Mutating a nanobody against a BMC domain-containing protein

The starting design is a nanobody that lies against a helical face of its target, a BMC domain-containing protein. Every structure and outcome described here is computed by a model, not measured in an experiment.

Target sequence: MTQEALGLVETRGLVAAIEAADSMVKAADVTLVGSEKIGSGLVTIMVRGDVGAVKAATEVGAQAAGKLGELVAVHVIPRPHGDVEKILPQA

Starting nanobody: QVQLQESGGGLVQAGGSLRLSCAASGNIDENWFEGWYRQAPGKEREFVAGIFREGTWYADSVKGRFTISRDNAKNTVYLQMNSLKPEDTAVYYCAATDVLTLVDYWGQGTQVTVSS

Predicted complex (target, then binder):
Amino acid sequence: MTQEALGLVETRGLVAAIEAADSMVKAADVTLVGSEKIGSGLVTIMVRGDVGAVKAATEVGAQAAGKLGELVAVHVIPRPHGDVEKILPQA
Amino acid sequence: QVQLQESGGGLVQAGGSLRLSCAASGNIDENWFEGWYRQAPGKEREFVAGIFREGTWYADSVKGRFTISRDNAKNTVYLQMNSLKPEDTAVYYCAATDVLTLVDYWGQGTQVTVSS
């Protein structure tokens, strides 16, 4: 199915963000969309996939990030509006 | 509304096994992510295992030892815990998330104590 959820994990610290991203894609069948460095050390990791996989990935990613740095936010958008693509990172 | 009731906690020796149950009242269907979390004293609550439709997921610390499953007829989710270690000592919570609304429901928690 082409309808995909969006998962977001935001950390303070790039090392924590990289660990979160790695853990998320290993734990569930999700695609890493990319990352965004926001400033002040904040990094947001974004994944897509089936909503169950995205929910599980964000749970695992948040746990991984918390061990190495500061976990700032975790969120799942089950059915993002099509226009959300406009603000996601470009590869 | 959904209410969750954990059962099956207790005291068990290291190396032993325990089965937790989470019975749900209310309408839970295929669009609900159900999971187990745990919180040891002085630590943040952590994800243990989750189930959604045909998929299951586990924290690294429990992979190969714990198994999550669901009995749809009984509206109950189970966590089979094998090869228990003292580090598994915690209050275990079940949770259910309606993935369409992202509303979370939590149980009251059940204590698991693993003695060495």

Residues are numbered sequentially along each chain, with no antibody scheme. The nanobody's Phe33 in CDR1 rests on the target's Gly52, Lys55 and Ala56. In CDR2, Phe52 meets the target's Val51 and Gly52, while Trp57 covers its Ala28, Gly52, Ala53 and Ala56. In CDR3, Thr97, Val99 and Leu102 touch the target's Lys55, Val51 and Pro78, respectively. Framework residues Tyr37, Glu46 and Phe47 engage the target's Glu59, Val60 and Gln63.

Each step mutates the best design so far, called the parent sequence. Relative to the starting design, E30Y+W57R makes the predicted interaction much weaker. The model finds no reliable placement for this variant. Glu30 in CDR1 has no stable contact to lose, so suspicion falls on replacing Trp57 with a charged chain over small, nonpolar target residues.

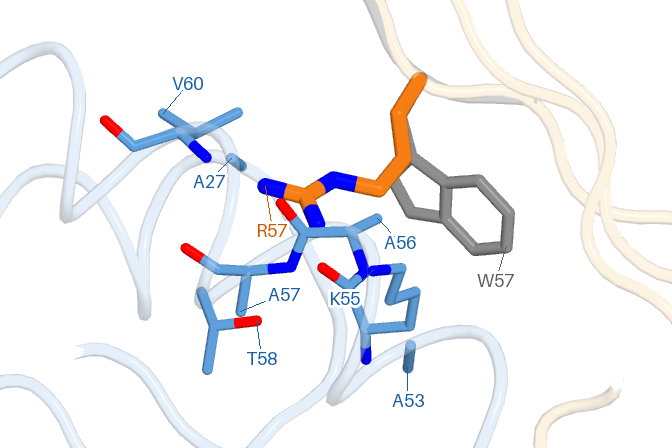
W57R near the target's Ala53 and Ala56, overlaid on the parent's pose, with the old side chain gray, the new one orange and target residues blue. Each close-up shows one of several predicted models, with close polar atoms joined by dashes; the text counts only contacts that most of the models share.

F52H+W57V is likely a major setback. Again no convincing complex emerges. Valine is hydrophobic but much shorter than tryptophan, and histidine puts a more polar ring beside the target's Val51, so either could loosen CDR2.

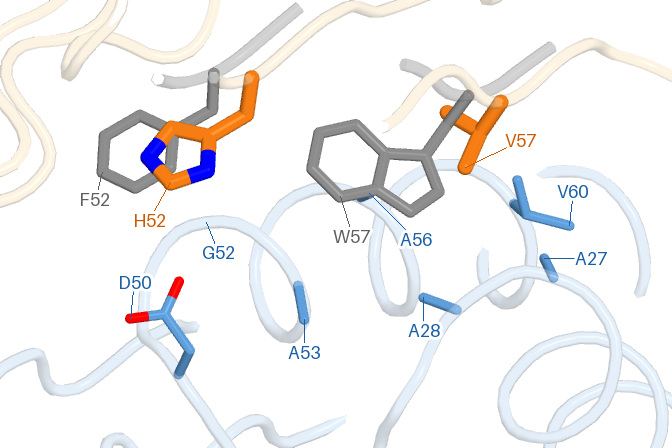
W57V and F52H with the target's Ala28, Gly52, Ala53 and Ala56.

Next comes F33E+T97D+V99I. Predicted binding is greatly diminished, and the pose becomes uncertain. Acids at binder positions 33 and 97 might seem to suit the target's Lys55, but they may lose more in packing than they gain in attraction. The milder change at 99, beside the target's Val51, cannot be judged separately.

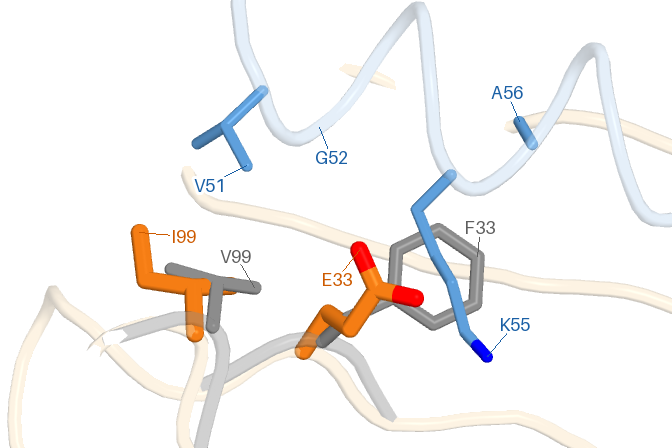
F33E and V99I, overlaid on the parent's pose, with the target's Val51, Gly52, Lys55 and Ala56.

With W57R+L102M applied, binding is presumably much reduced. The nanobody has no dependable pose. Methionine keeps a nonpolar chain where leucine meets the target's Pro78, so arginine over the alanine patch looks the likelier cause.

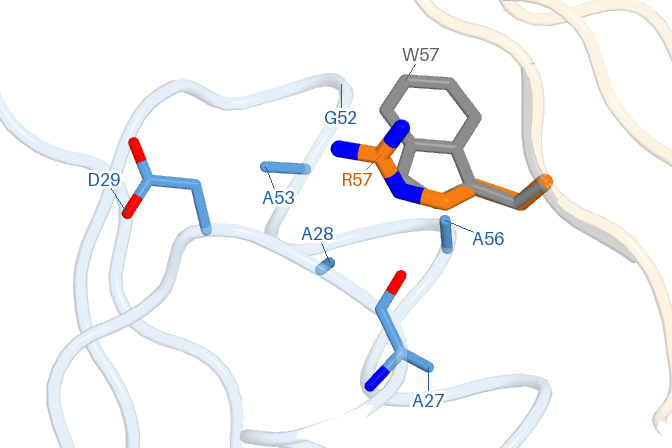
W57R, overlaid on the parent's pose, near the target's Ala28, Ala53 and Ala56.

If F33H+W57N+L102V is made, binding is likely to be far poorer. The model cannot settle on a complex. All three CDRs change together: the side chains over the target's Gly52 and Ala56 become more polar, and the one at its Pro78 shortens.

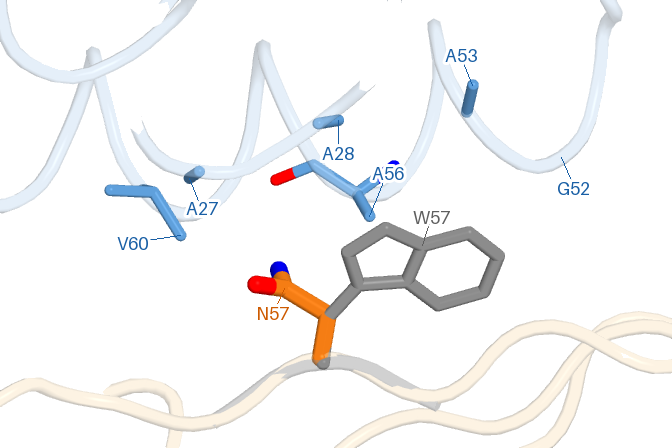
W57N, overlaid on the parent's pose, near the target's Ala28, Gly52 and Ala56.

Relative to the parent sequence, F52S+V99L+L102M makes the predicted interaction stronger. Leu99 keeps the target's Val51 and adds Lys55, while Met102 extends from its Pro78 to Lys55 and Val76. Longer nonpolar chains plausibly fill this area better. Ser52 only grazes the target's Gly52, but the binder's Glu54 now hydrogen bonds to that glycine's backbone and lies against the like-charged Asp50. This variant becomes the parent sequence.

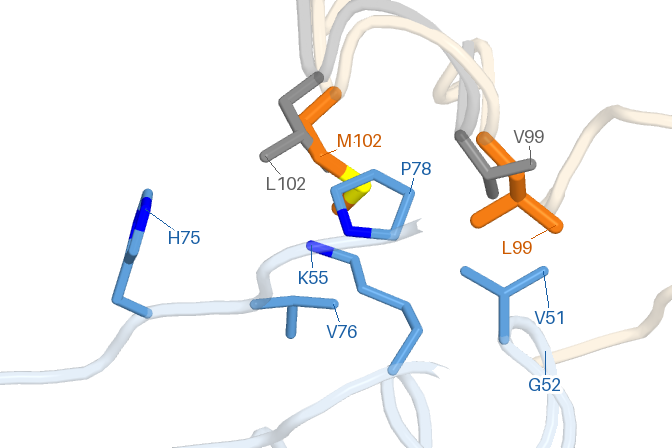
L102M and V99L with the target's Val51, Lys55, Val76 and Pro78.

W57R+L99V+D104E is likely a large step backward. No trustworthy pose remains. Along with removing the tryptophan, it shortens the CDR3 residue that spans the target's Val51 and Lys55, and lengthens an acid that only brushes that lysine.

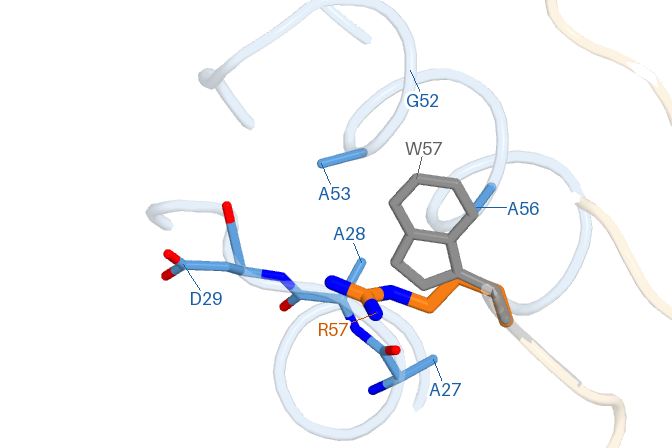
W57R, overlaid on the parent's pose, with the target's Ala27, Ala28 and Ala56.

Here S52F+M102L is examined. Predicted binding is essentially unaffected. Phe52 regains its packing on the target's Val51 and Gly52, Leu102 retreats to Pro78 alone, and the binder's Glu54 loses its new contacts. This variant differs from the start only by V99L, which suggests that Leu99 supplies much of the earlier gain. The parent sequence keeps Ser52 and Met102.

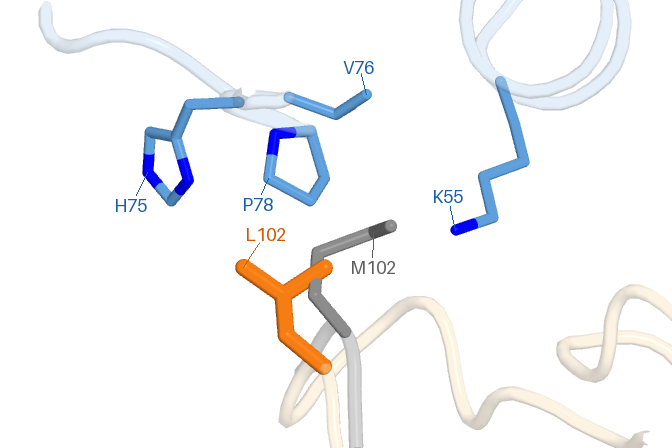
M102L with the target's Lys55, Val76 and Pro78.

With E54M+Y58R+A59S applied in CDR2, binding is presumably reduced. Met54 removes the charge conflict with the target's Asp50 but forfeits glutamate's hydrogen bonds to the Gly52 and Ala53 backbone. Arg58 drops a faint contact with the target's Val60, Ser59 still skims Gln63, and the binder's Glu46 loses its bond to that glutamine. These losses may outweigh the relief from repulsion.

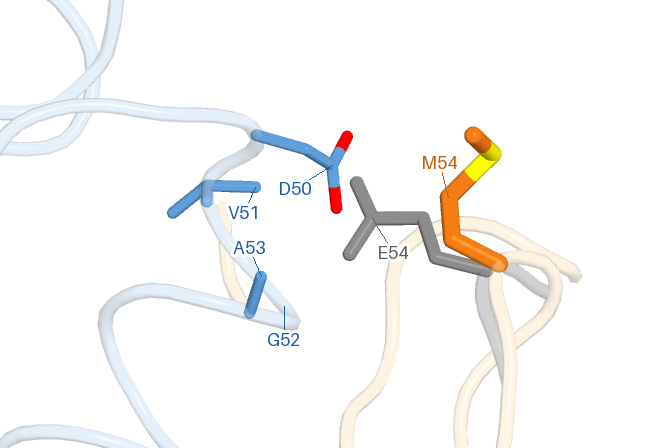
E54M with the target's Asp50, Gly52 and Ala53.

If W57R+L99V is made, binding is likely to be far poorer. The pose is unresolved even with the binder's Asp104 left alone, so this pair is sufficient for the loss. Both mutations withdraw nonpolar surface from the target's helix.

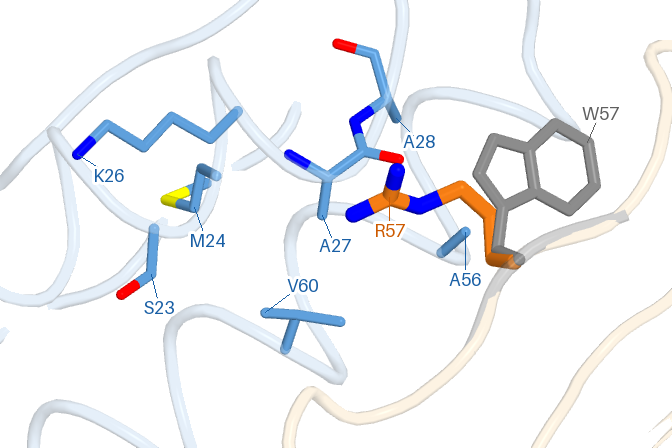
W57R, overlaid on the parent's pose, near the target's Lys26, Ala27, Ala28 and Ala56.

Relative to the parent sequence, T97Y+L99R+D104Q makes the predicted interaction much weaker. No clear binding position is found. All three original residues touch the target's Lys55, if only lightly for Asp104. Adding a bulky ring and a positive charge while removing an acid could both crowd and repel that lysine.

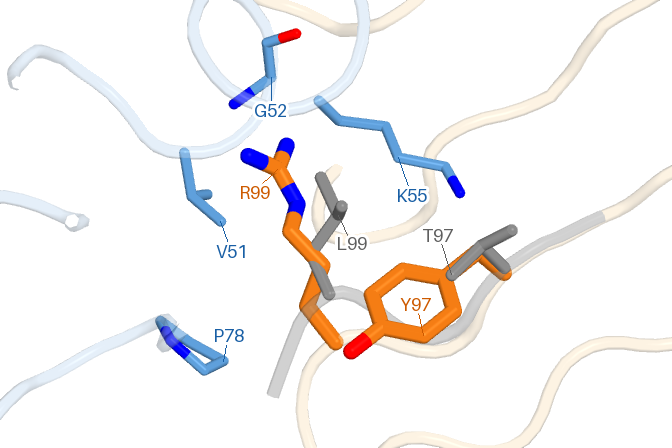
L99R and T97Y, overlaid on the parent's pose, with the target's Val51, Lys55 and Pro78.

W57F+M102S is likely a major setback. This time a pose survives, and Phe57 touches the same target residues as tryptophan. Ser102, however, gives up the target's Lys55 and Pro78 and hardly reaches Val76. That points toward lost CDR3 packing, though the smaller ring may contribute.

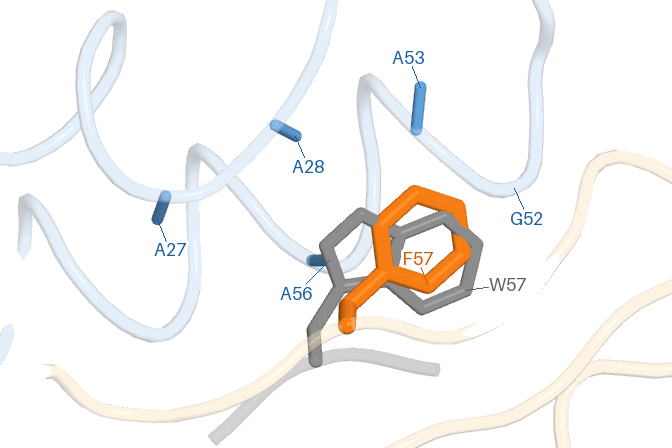
W57F with the target's Ala28, Gly52, Ala53 and Ala56.

The next step examines W57Y+L100Q. Predicted binding is enhanced. Tyr57 stays on the target's Ala28, Ala53 and Ala56 but leaves Gly52, and Gln100 in CDR3 brushes Pro78 much as leucine does. The binder's Glu46 and Glu54 lose hydrogen bonds to the target's Gln63 and Gly52, respectively. The contacts do not explain the gain, and neither mutation can take sole credit. Both enter the parent sequence.

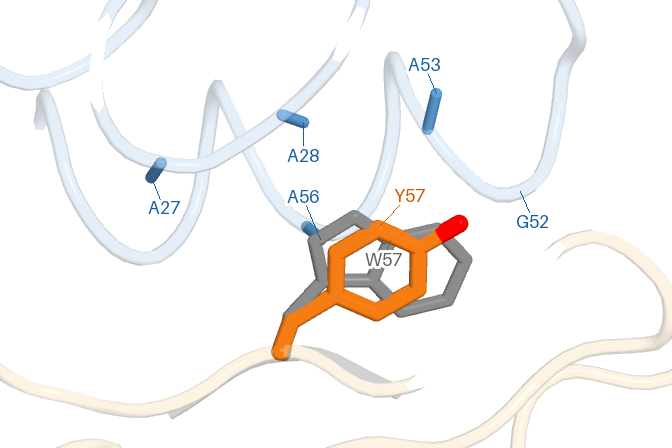
W57Y with the target's Ala28, Gly52, Ala53 and Ala56.

With F33I+Y57Q+Y58I applied, binding is presumably much reduced. The model offers no credible complex. Three aromatic rings disappear together, and those at binder positions 33 and 57 probably matter most, since Tyr58 scarcely meets the target's Val60.

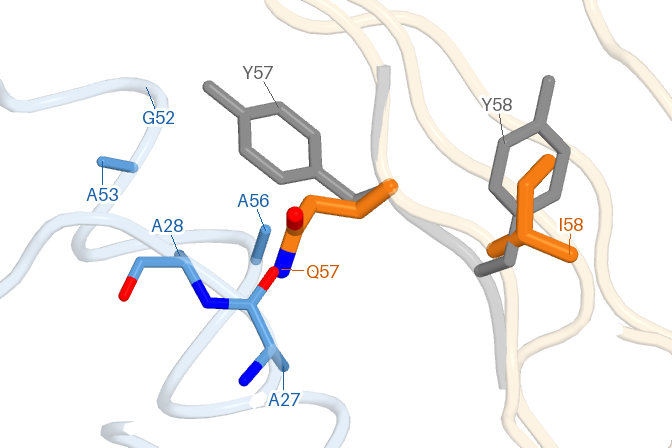
Y57Q and Y58I, overlaid on the parent's pose, near the target's Ala28, Ala53 and Ala56.

If S52E+Y57F is made, binding is likely to be poorer. Glu52 packs against the target's Gly52 but brings another negative charge near Asp50, and the binder's Glu54 no longer packs on that aspartate. Phe57 holds the target's Ala28 and Ala56 but loses Ala53. Repulsion, reduced coverage or both could be responsible.

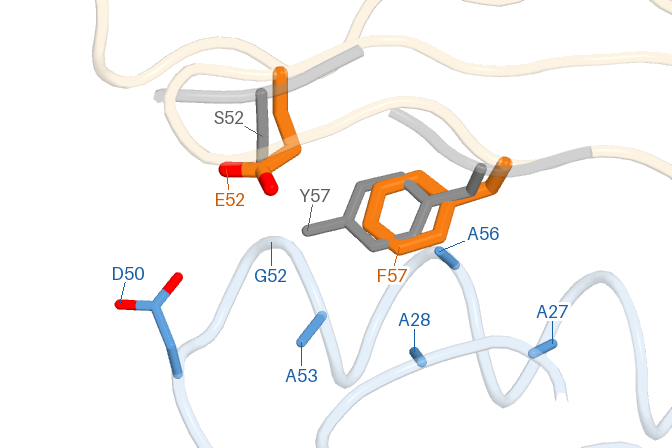
Y57F and S52E with the target's Ala28, Asp50, Gly52 and Ala56.

Relative to the parent sequence, R53N+E54L+Y57T makes the predicted interaction much weaker. Asn53 abandons the salt bridge that Arg53 makes with the target's Asp50, and Thr57 reaches only Ala56 of the alanine patch. Leu54 packs on the target's Asp50 and Gly52 without a charge conflict, but apparently cannot compensate.

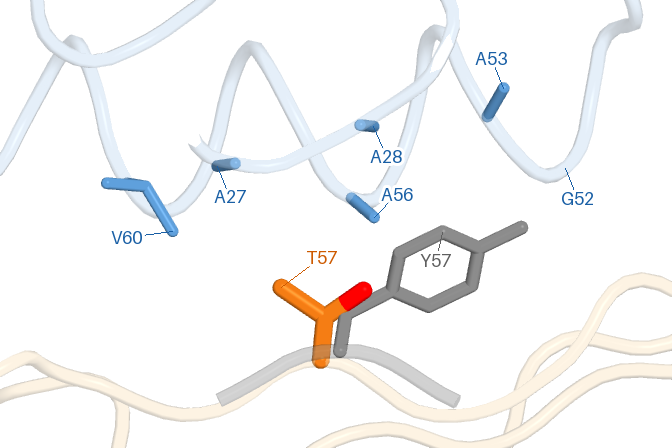
Y57T with the target's Ala28, Ala53 and Ala56.

L99V+M102L is likely a large setback. Leu102 touches the target's Val76 and Pro78, just as methionine does in this parent, while Val99 keeps Val51 but loses Lys55. Since M102L is tolerated alongside S52F, the shorter side chain at 99 is the likelier cause.

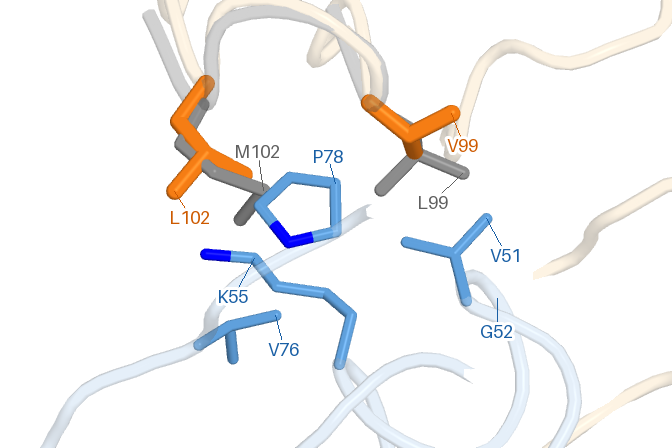
L99V and M102L with the target's Val51, Lys55, Val76 and Pro78.

Here Y57R+D104E is examined. Predicted binding is sharply diminished, with no well-defined pose. The acid near the target's Lys55 changes only modestly, whereas arginine replaces the ring on the alanine patch. Every variant with Arg57 loses its pose, although that mutation is never tested alone.

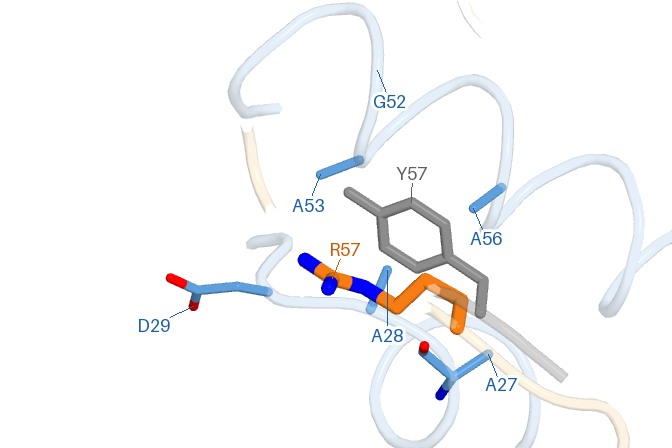
Y57R, overlaid on the parent's pose, near the target's Ala28, Ala53 and Ala56.

The best design overall carries F52S+W57Y+V99L+L100Q+L102M. It is predicted to bind far better than the start, with moderate confidence in the modelled interface.

Final nanobody: QVQLQESGGGLVQAGGSLRLSCAASGNIDENWFEGWYRQAPGKEREFVAGISREGTYYADSVKGRFTISRDNAKNTVYLQMNSLKPEDTAVYYCAATDLQTMVDYWGQGTQVTVSS

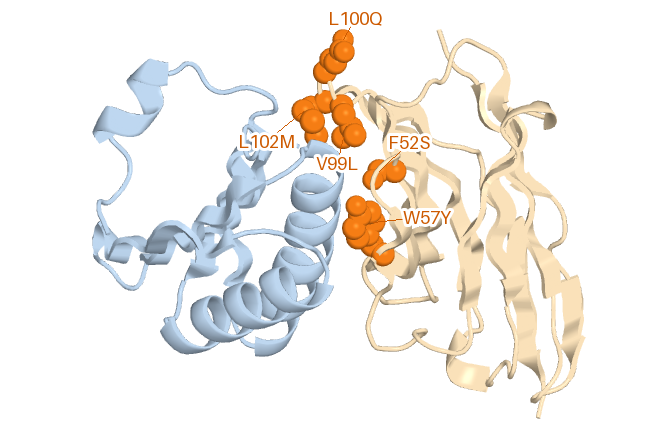
The whole final complex, with the target pale blue, the nanobody pale orange and side chains that differ from the start as orange spheres.

The predictions favor a binder that covers this target's small helical residues with aromatic rings. Binder position 57 wants a ring over the target's Ala28, Ala53 and Ala56, with tyrosine in the best design, and Phe33 stays on the target's Gly52, Lys55 and Ala56. In CDR3, they favor leucine at 99 to span the target's Val51 and Lys55, Thr97 beside that lysine, and methionine or leucine at 102 near Val76 and Pro78.

Around that core, the favored design keeps Arg53 paired with the target's Asp50. It also keeps framework residues Tyr37 and Phe47 against the target's Glu59, Val60 and Gln63, though these two are never varied. Binder position 52 appears to accept serine or phenylalanine. With the caution that mutations always come in groups, the predictions argue against nonaromatic residues at 57, losing Phe33, shortening 99 or 102, and adding negative charge near the target's Asp50 or positive charge near its Lys55.